# Shaping a nanobody against a glyoxalase-like domain protein

The starting design was a 120-residue nanobody (VHH) modelled against a glyoxalase-like domain protein from Planctomycetota. All structures and outcomes here were predicted rather than measured, and real binding may differ.

Target sequence: MKLHHIGVPVKEKMPDMMNFEPIKCWATDPETTPGRVEYLFFEPGSPITEPVTSVPHLAYRVDNFQEAIQGKQCVVGPMEVVPGLWIGFFWEDGNLIEYHEVPKA

Starting nanobody: QVQLVESGGGLVQAGGSLRLSCAASGSITTFYFMGWYRQAPGKQREVVATSIEDTYKNYADSVKGRFTISRDNDKNTVDLQMNNLKPEDTADYYCRAESEVSGDDYETYWGQGTQVTVSS

Structure prediction before any mutation:
Amino acid sequence: MKLHHIGVPVKEKMPDMMNFEPIKCWATDPETTPGRVEYLFFEPGSPITEPVTSVPHLAYRVDNFQEAIQGKQCVVGPMEVVPGLWIGFFWEDGNLIEYHEVPKA
Amino acid sequence: QVQLVESGGGLVQAGGSLRLSCAASGSITTFYFMGWYRQAPGKQREVVATSIEDTYKNYADSVKGRFTISRDNDKNTVDLQMNNLKPEDTADYYCRAESEVSGDDYETYWGQGTQVTVSS
């Protein structure tokens, strides 16, 4: 399982963030930041809540989200952000972990 | 071996238009994500427009309303229509794609770039 990005919440919107409207979030692109960091600014009312809004997380792309989260207790999600795009956050060994699945063609 | 090749760059007057195209060749897989990035001399590479499949598209604030990303999944191409070009749009433009490889792994591919110069 390959690390996709490191999510780092910030308190203010940064230059070069794109708006991910379905989750009321602004994010940088990990392909344009050192170390594959995705800086994240969450707007009030975002479905993404604590601890994700204040704790850095390790994010992994998974082929089958429902299989991957079996036995995990999500602290945020699971949720389908747009059709076919699933995310969920859980604790594992003291780390905040995100699994996500992207839409299939 | 997957290869992305950009085309359509060139010199254009401010207010003009260009259409960039990115074609994938080689062992073709389904790309979940295709996008356009740019890098001006002395600056960091920045995201311009992205497309998750052909349904969720996103744009940098600086290009919203002027640039349009579109995909043709049958041809494995992604295009960037650039209208009302400004001198600050001058940059090398790069295509990127992501595909699922096997299981939980994915691959990312970059093109070699095409240069856009917008004269005032």
């Amino acid at each position: 399982m390959k690390l996709h990005h490191i999510g780092v919440p910030v308190k203010e919107k940064m230059p070069d963030m794109m708006n991910f409207e379905p989750i009321k979030c602004w994010a940088t692109d990990p392909e344009t930041t050192p170390g594959r960091v995705e800086y994240l600014f969450f707007e009030p009312g975002s479905p993404i809540t604590e601890p994700v809004t204040s704790v850095p997380h390790l994010a992994y792309r998974v082929d089958n989200f429902q299989e991957a989260i079996q036995g995990k207790q999500c602290v945020v999600g699971p949720m389908e952000v747009v059709p076919g795009l699933w995310i969920g956050f859980f604790w594992e060994d003291g780390n905040l972990i995100e699994y996500h699945e992207v839409p299939k063609a | 071996q997957v290869q992305l090749v950009e085309s359509g760059g060139g010199l254009v007057q401010a207010g003009g238009s260009l259409r960039l195209s990115c074609a994938a060749s080689g062992s073709i897989t389904t790309f979940y994500f295709m996008g356009w990035y740019r890098q001006a001399p002395g600056k960091q590479r920045e995201v311009v427009a992205t497309s998750i499949e052909d349904t969720y598209k996103n744009y940098a604030d600086s290009v919203k309303g002027r640039f349009t990303i579109s995909r043709d999944n049958d041809k494995n191409t992604v295009d960037l229509q650039m209208n009302n070009l400004k001198p600050e749009d001058t940059a090398d433009y790069y295509c990127r794609a992501e595909s699922e490889v096997s299981g939980d792994d994915y691959e990312t591919y970059w093109g070699q770039g095409t240069q856009v110069t917008v004269s005032s």

Residues are numbered sequentially along each chain, not by an antibody scheme, and belong to the nanobody unless marked as the target's.

The nanobody used all three CDR loops and part of its framework. In CDR1, Y32 lay against target V102. In CDR2, I52 and E53 met target P103, while Y56 and N58 covered a largely hydrophobic patch formed by target M18, F20, P22 and V82. CDR3 faced a more charged surface, where R96, E98 and E100 formed salt bridges with target E31, R61 and K104, respectively. From the framework, Y37 hydrogen-bonded to target D29 and D61 paired with target K13.

Each round edited the baseline, meaning the best design so far.

## Round 1: Y32L

Y32L replaced the CDR1 ring resting on target V102 with a smaller, aliphatic side chain. The variant ranked worse and was dropped. Leucine still reached target V102, and R45 gained a hydrogen bond to the backbone of target E31, so the contacts did not explain the loss.

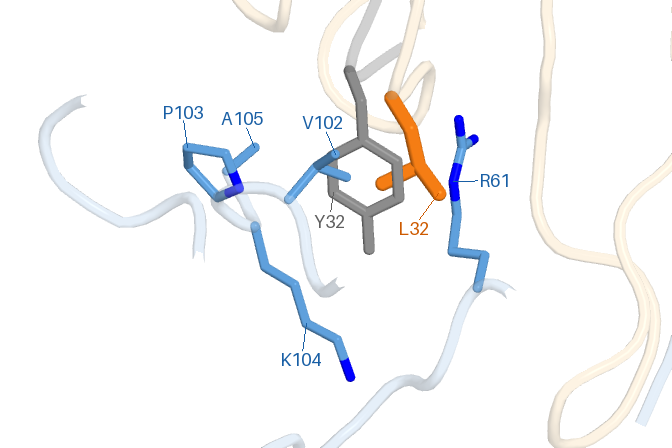
Y32L near target R61, V102 and P103, with the old side chain in gray, the new one in orange and target residues in blue. In every panel, a dashed line is a polar contact in that particular model; the text goes by what most predictions agree on, which may be fewer bonds.

## Round 2: Y56E/D104N

Y56 lay on target F20, P22 and V82, while D104 in CDR3 touched target M1 and V62 and hydrogen-bonded to the backbone of target D63. Y56E/D104N brought a large predicted loss. E56 no longer reached target F20, N104 only grazed the surface, and N58 lost its hold on target M18 and N19. A charge on a hydrophobic patch was a plausible cause, but either edit could have contributed.

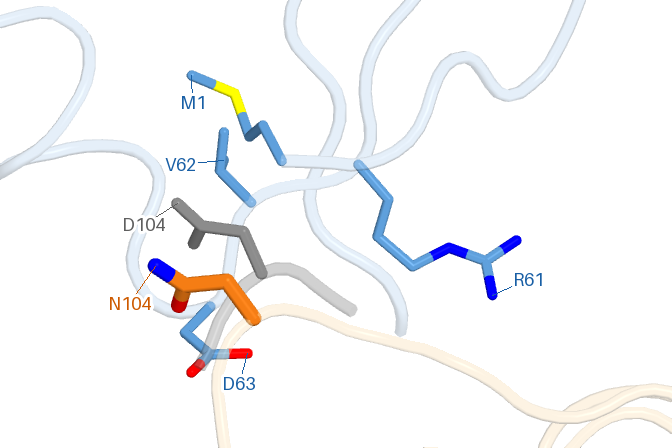
D104N beside target M1, R61, V62 and D63.

## Round 3: N58Y

N58 in CDR2 sat against target M18 and hydrogen-bonded to the backbone of target N19. Changing it to tyrosine was predicted to be severely damaging. The nanobody could no longer be placed reliably on the target, perhaps because a large ring could not fit where the short amide had reached the backbone.

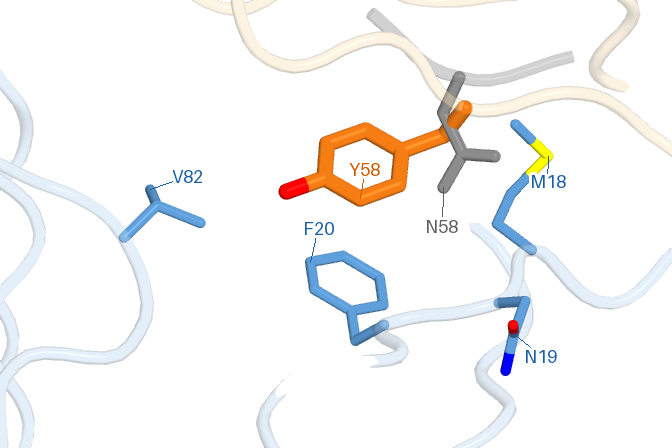
N58Y with target M18, N19, F20 and V82.

## Round 4: Y56W

Y56W enlarged the aromatic side chain covering target F20, P22 and V82. The result was a poorer predicted binder. Tryptophan kept those contacts and added target V81 and L85, but N58, now touching target F20, lost its hydrogen bond to target N19. The extra bulk may have disturbed its neighbour, a reminder that more contact need not mean a better fit.

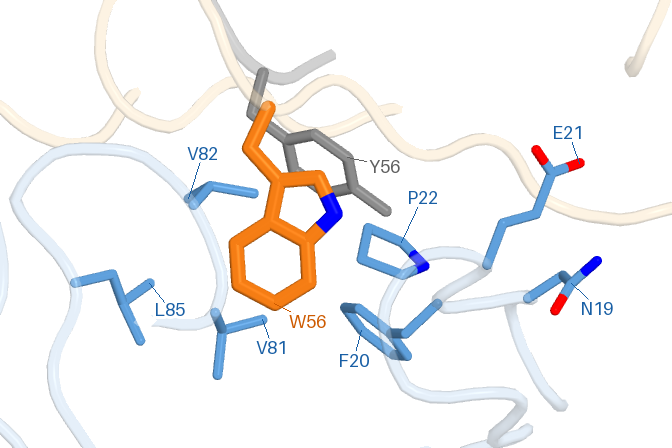
Y56W among target F20, P22, V81, V82 and L85.

## Round 5: T30D

T30D added a negative charge at a CDR1 position that only brushed target A105. It was predicted to be tolerated, without a gain, and was not kept. Aspartate stayed just as peripheral, probably leaving its charge in water.

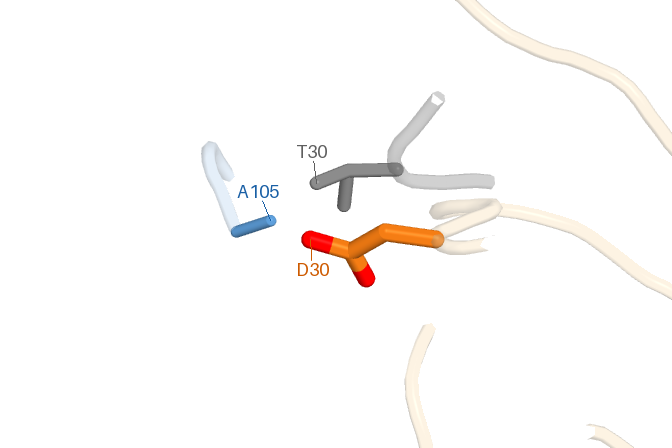
T30D next to target A105.

## Round 6: Y56T

Y56T exchanged the ring on target F20, P22 and V82 for a short, branched side chain. A predicted loss followed. Threonine found no consistent partner, and I52 lost contact with target P103. It was probably too short to cover the patch.

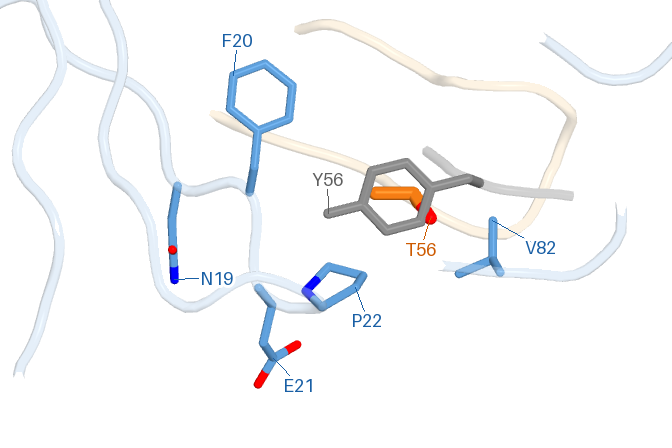
Y56T facing target F20, P22 and V82.

## Round 7: N58W

N58W put tryptophan in place of the amide that met target M18 and the backbone of target N19. The design ranked far worse, and no dependable binding arrangement emerged. Together with N58Y, this suggested that the site needed a compact side chain, its hydrogen bond, or both.

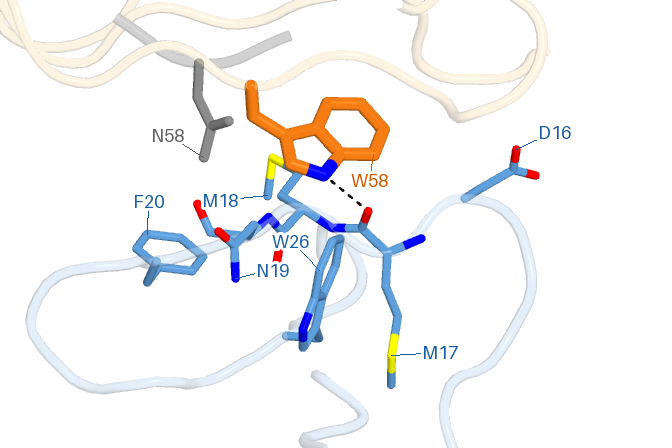
N58W near target M18, N19, F20 and W26.

## Round 8: Y106R

Y106 in CDR3 lay against target K2, H4 and R61, and its backbone hydrogen-bonded to target K2. With arginine there, the nanobody was a poorer predicted binder. R106 gave up those contacts and sat near target R36, another positive charge. Nearby, D105 gained a salt bridge to target K2, while E100 lost its own to target K104. Repulsion and the missing ring probably both mattered.

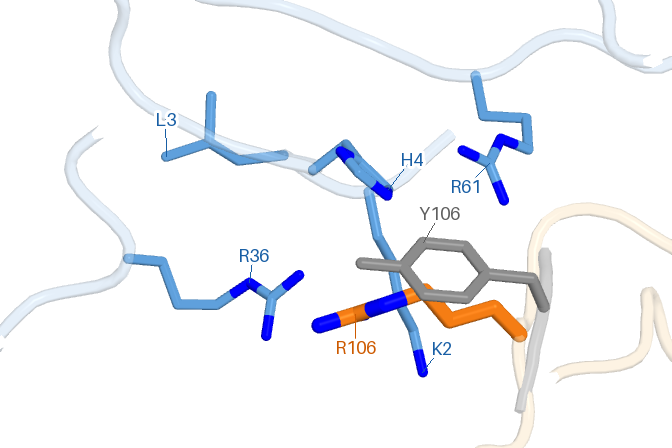
Y106R with target K2, H4, R36 and R61.

## Round 9: G103N

G103N added a side chain where CDR3 skimmed target D63. The ranking hardly moved, so glycine stayed. Asparagine did settle against target D63, but the contact apparently added little.

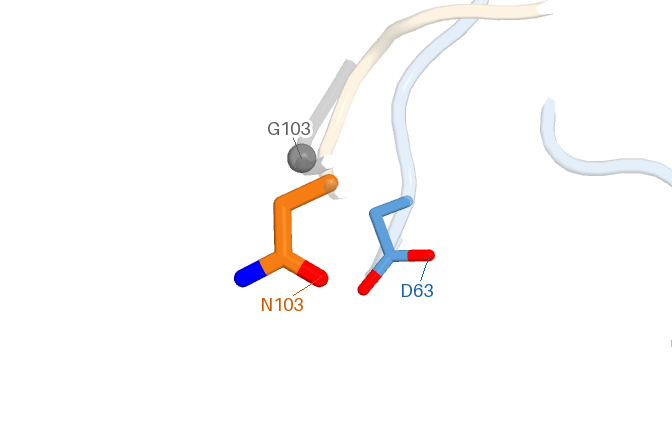
G103N beside target D63.

## Round 10: E98W

E98 in CDR3 formed a salt bridge with target R61 while lying near the similarly charged target E31. Replacing it with tryptophan caused a large predicted loss and left the complex without a reliable structure. Any relief from repulsion was probably outweighed by the missing salt bridge or the added bulk.

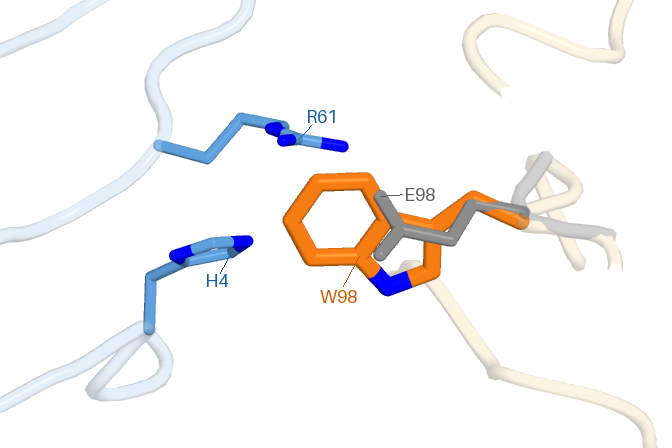
E98W, laid onto the earlier design's pose, with target H4 and R61.

## Round 11: Y56E/Y59L

Y56E/Y59L changed two CDR2 tyrosines, the first lying on target F20, P22 and V82 and the second scarcely reaching target M18. The pair ranked worse, leaving the starting design as the baseline. E56 merely grazed target F20, L59 remained marginal, and N58 lost its hydrogen bond to target N19. The contacts pointed toward position 56, although neither edit was tested alone.

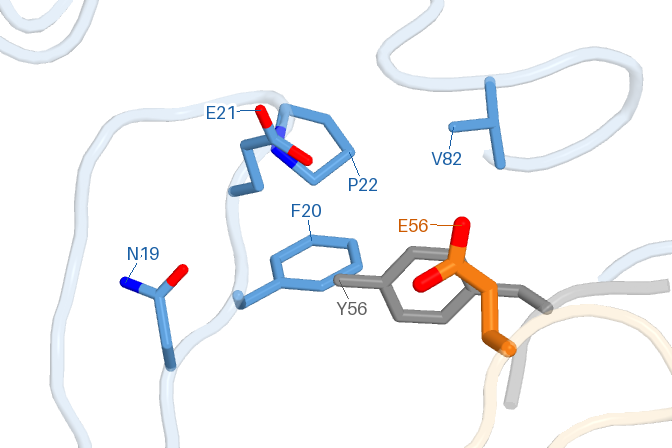
Y56E near target N19, F20, P22 and V82.

## Round 12: E100T

E100T removed a CDR3 charge that paired with target K104 but also lay near the acidic target D63. The edit was predicted to be advantageous and entered the baseline. Threonine only brushed target R61, and Y56 gained a hydrogen bond to the backbone of target E21. Repulsion from target D63 may have cost more than the salt bridge was worth.

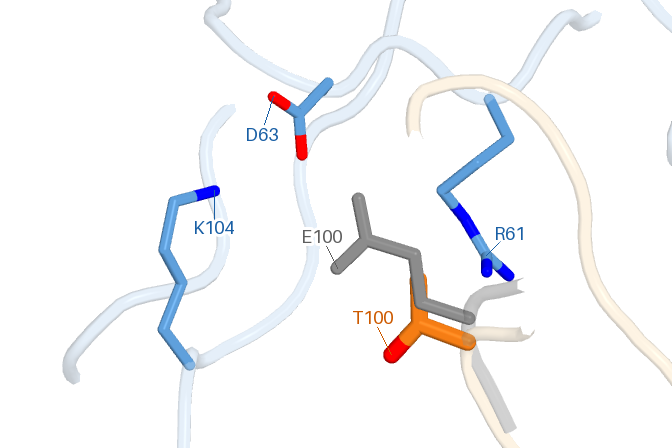
E100T with target R61, D63 and K104.

## Round 13: E53L

In the new baseline, E53 of CDR2 rested on target P103. Changing it to leucine gave a better predicted binder, which was carried forward. L53 lay against both P103 and A105 of the target. These nonpolar side chains probably suited leucine better than glutamate, whose charge is costly to withdraw from water.

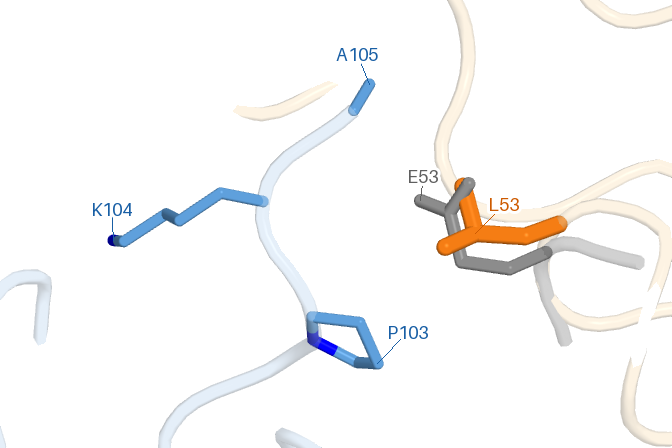
E53L alongside target P103, K104 and A105.

## Round 14: D104G/Y106W

D104 touched target M1 and V62 and bonded to the backbone of target D63. Y106 lay on target K2, H4 and R61, with hydrogen bonds to target K2 and L3. D104G/Y106W produced a predicted gain, and both edits joined the baseline. W106 rested on target K2 and H4, and the backbones of G103 and G104 hydrogen-bonded to target D63, although E98 lost a bond to target H4 and W110 left target E31. A broader ring or a more flexible loop could have helped, but this round could not separate them.

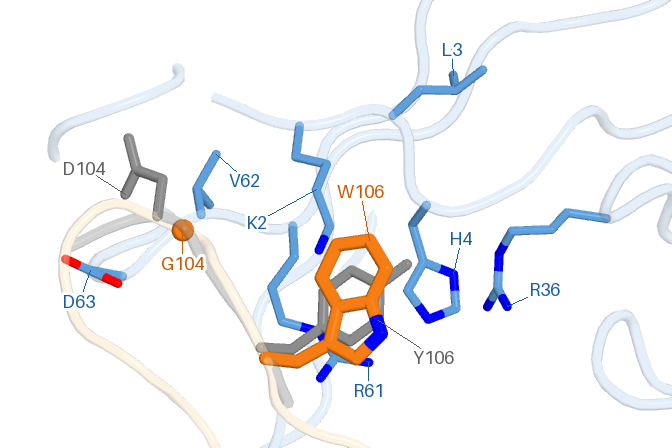
D104G/Y106W among target K2, H4, R61, V62 and D63.

## Round 15: T108Y

T108Y placed a ring at a CDR3 position in only faint contact with target E31. The variant was a much poorer predicted binder and was discarded. Tyrosine made no lasting contact, T50 lost target M18, and E98 no longer lay near target E31. These changes hinted at a shift in how the nanobody sat, without explaining so large a loss.

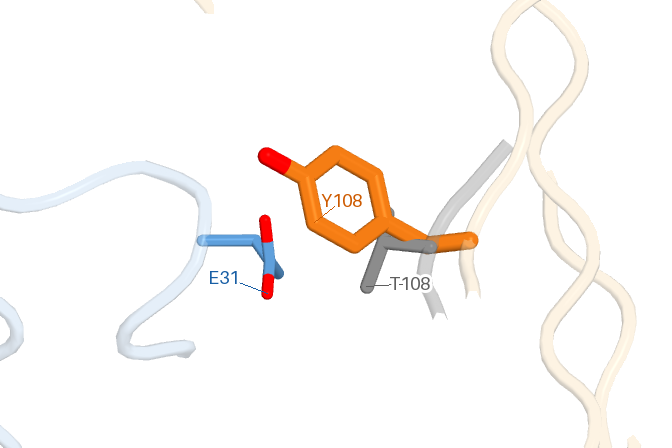
T108Y near target E31.

## Round 16: G104D

G104D restored aspartate where the glycine backbone bonded to target D63. It ranked about the same, and the baseline kept glycine. D104 touched target V62 and bonded to the backbone of target D63. W106 gained hydrogen bonds to target K2 and L3, while G103 lost its bond to target D63 and D105 its salt bridge to target K2. Since either residue served at position 104, the gain in round 14 probably came from Y106W.

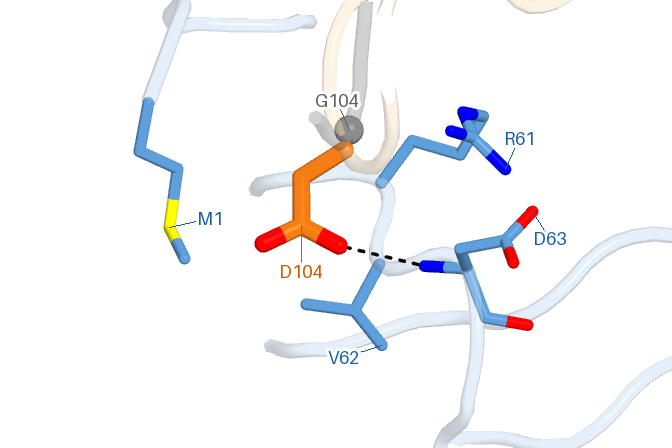
G104D with target M1, R61, V62 and D63.

## Round 17: Y32I/G103L

Y32 by now lay on target R61 and V102 and hydrogen-bonded to that arginine, while the G103 backbone bonded to target D63. Y32I/G103L was predicted to be severely damaging. No trustworthy placement of the nanobody remained. Losing the tyrosine's ring and hydroxyl, restricting the CDR3 loop, or both could have been responsible.

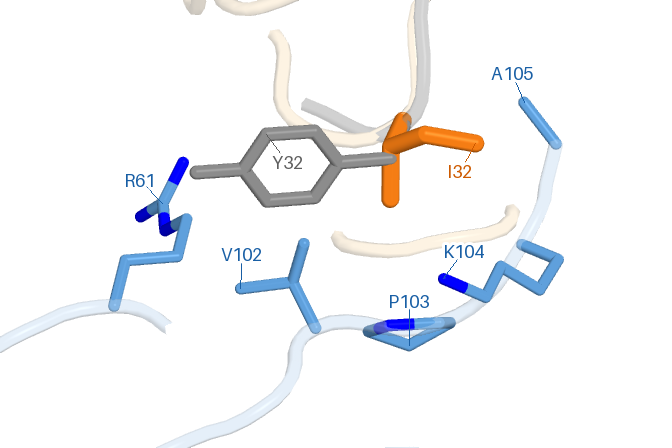
Y32I, laid onto the earlier design's pose, near target R61, V102 and P103.

## Round 18: E98A/T108D

E98A/T108D removed the acid paired with target R61 and added one where threonine grazed target E31. The design ranked far worse, and its position on the target became uncertain. As with E98W, a lost salt bridge was a plausible cause, but repulsion between D108 and target E31 could also have contributed.

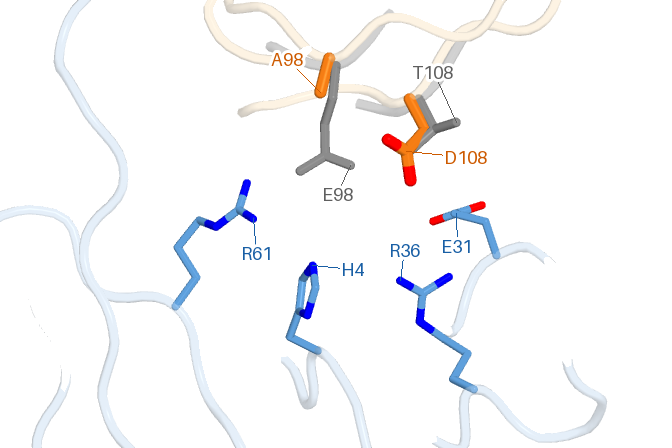
E98A/T108D, laid onto the earlier design's pose, with target H4, E31, R36 and R61.

## Round 19: G104D/W106F

G104D/W106F replaced the glycine bonded to target D63 and shrank the ring on target K2 and H4. The outcome was a predicted loss, so the baseline stood. F106 touched target K2, H4 and R61, but D104 made only glancing contacts, G103 lost its bond to target D63, and T50 left target M18. Because G104D alone had been neutral, the smaller ring was the likely cause.

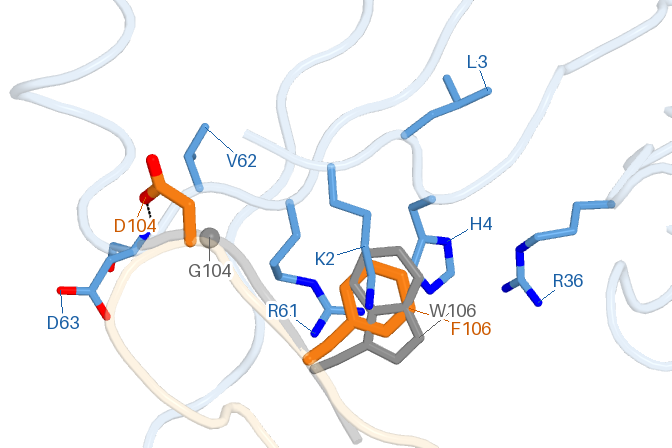
G104D/W106F beside target K2, H4, R61 and D63.

## The resulting design

The best design came from round 14 and carried E53L/E100T/D104G/Y106W. It was a far better predicted binder than the start, and its interface was modelled with confidence.

Final nanobody: QVQLVESGGGLVQAGGSLRLSCAASGSITTFYFMGWYRQAPGKQREVVATSILDTYKNYADSVKGRFTISRDNDKNTVDLQMNNLKPEDTADYYCRAESTVSGGDWETYWGQGTQVTVSS

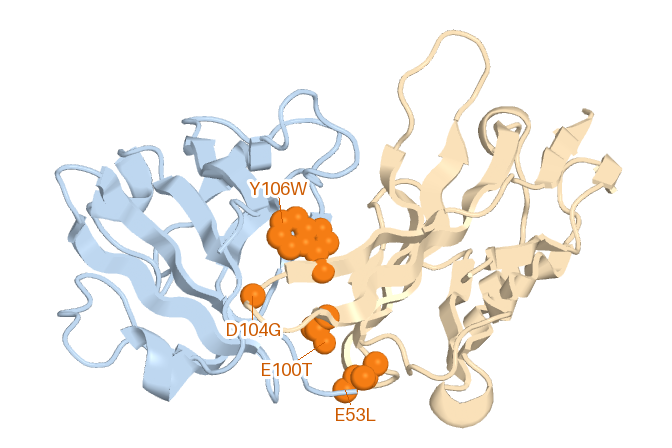
The whole final complex, with the target in pale blue, the nanobody in pale orange and side chains that differ from the start as orange spheres.

## What this target wants from a binder

On the target's hydrophobic patch around M18, P22 and V82, the predictions favored tyrosine at binder position 56 and a compact asparagine at 58, able to bond to the backbone of target N19. They preferred nonpolar leucine at 53 against target P103 and A105, and tyrosine at 32 against target R61 and V102.

In CDR3, they favored a broad tryptophan ring at 106 over target K2 and H4, glutamate at 98 paired with target R61, and neutral threonine at 100. Position 104 accepted glycine or aspartate, and T30D and G103N made little difference. Y37, D61 and R96 held their polar links to target D29, K13 and E31 in both the starting and final designs, but were never edited.

The predictions argued against large rings at 58, 98 and 108, a smaller or larger side chain at 56, and an aliphatic one at 32. They also disfavored arginine at 106 near target R36 and glutamate at 100 near target D63. Designs with an acid at 56 fared poorly too, although that edit was only tried alongside others.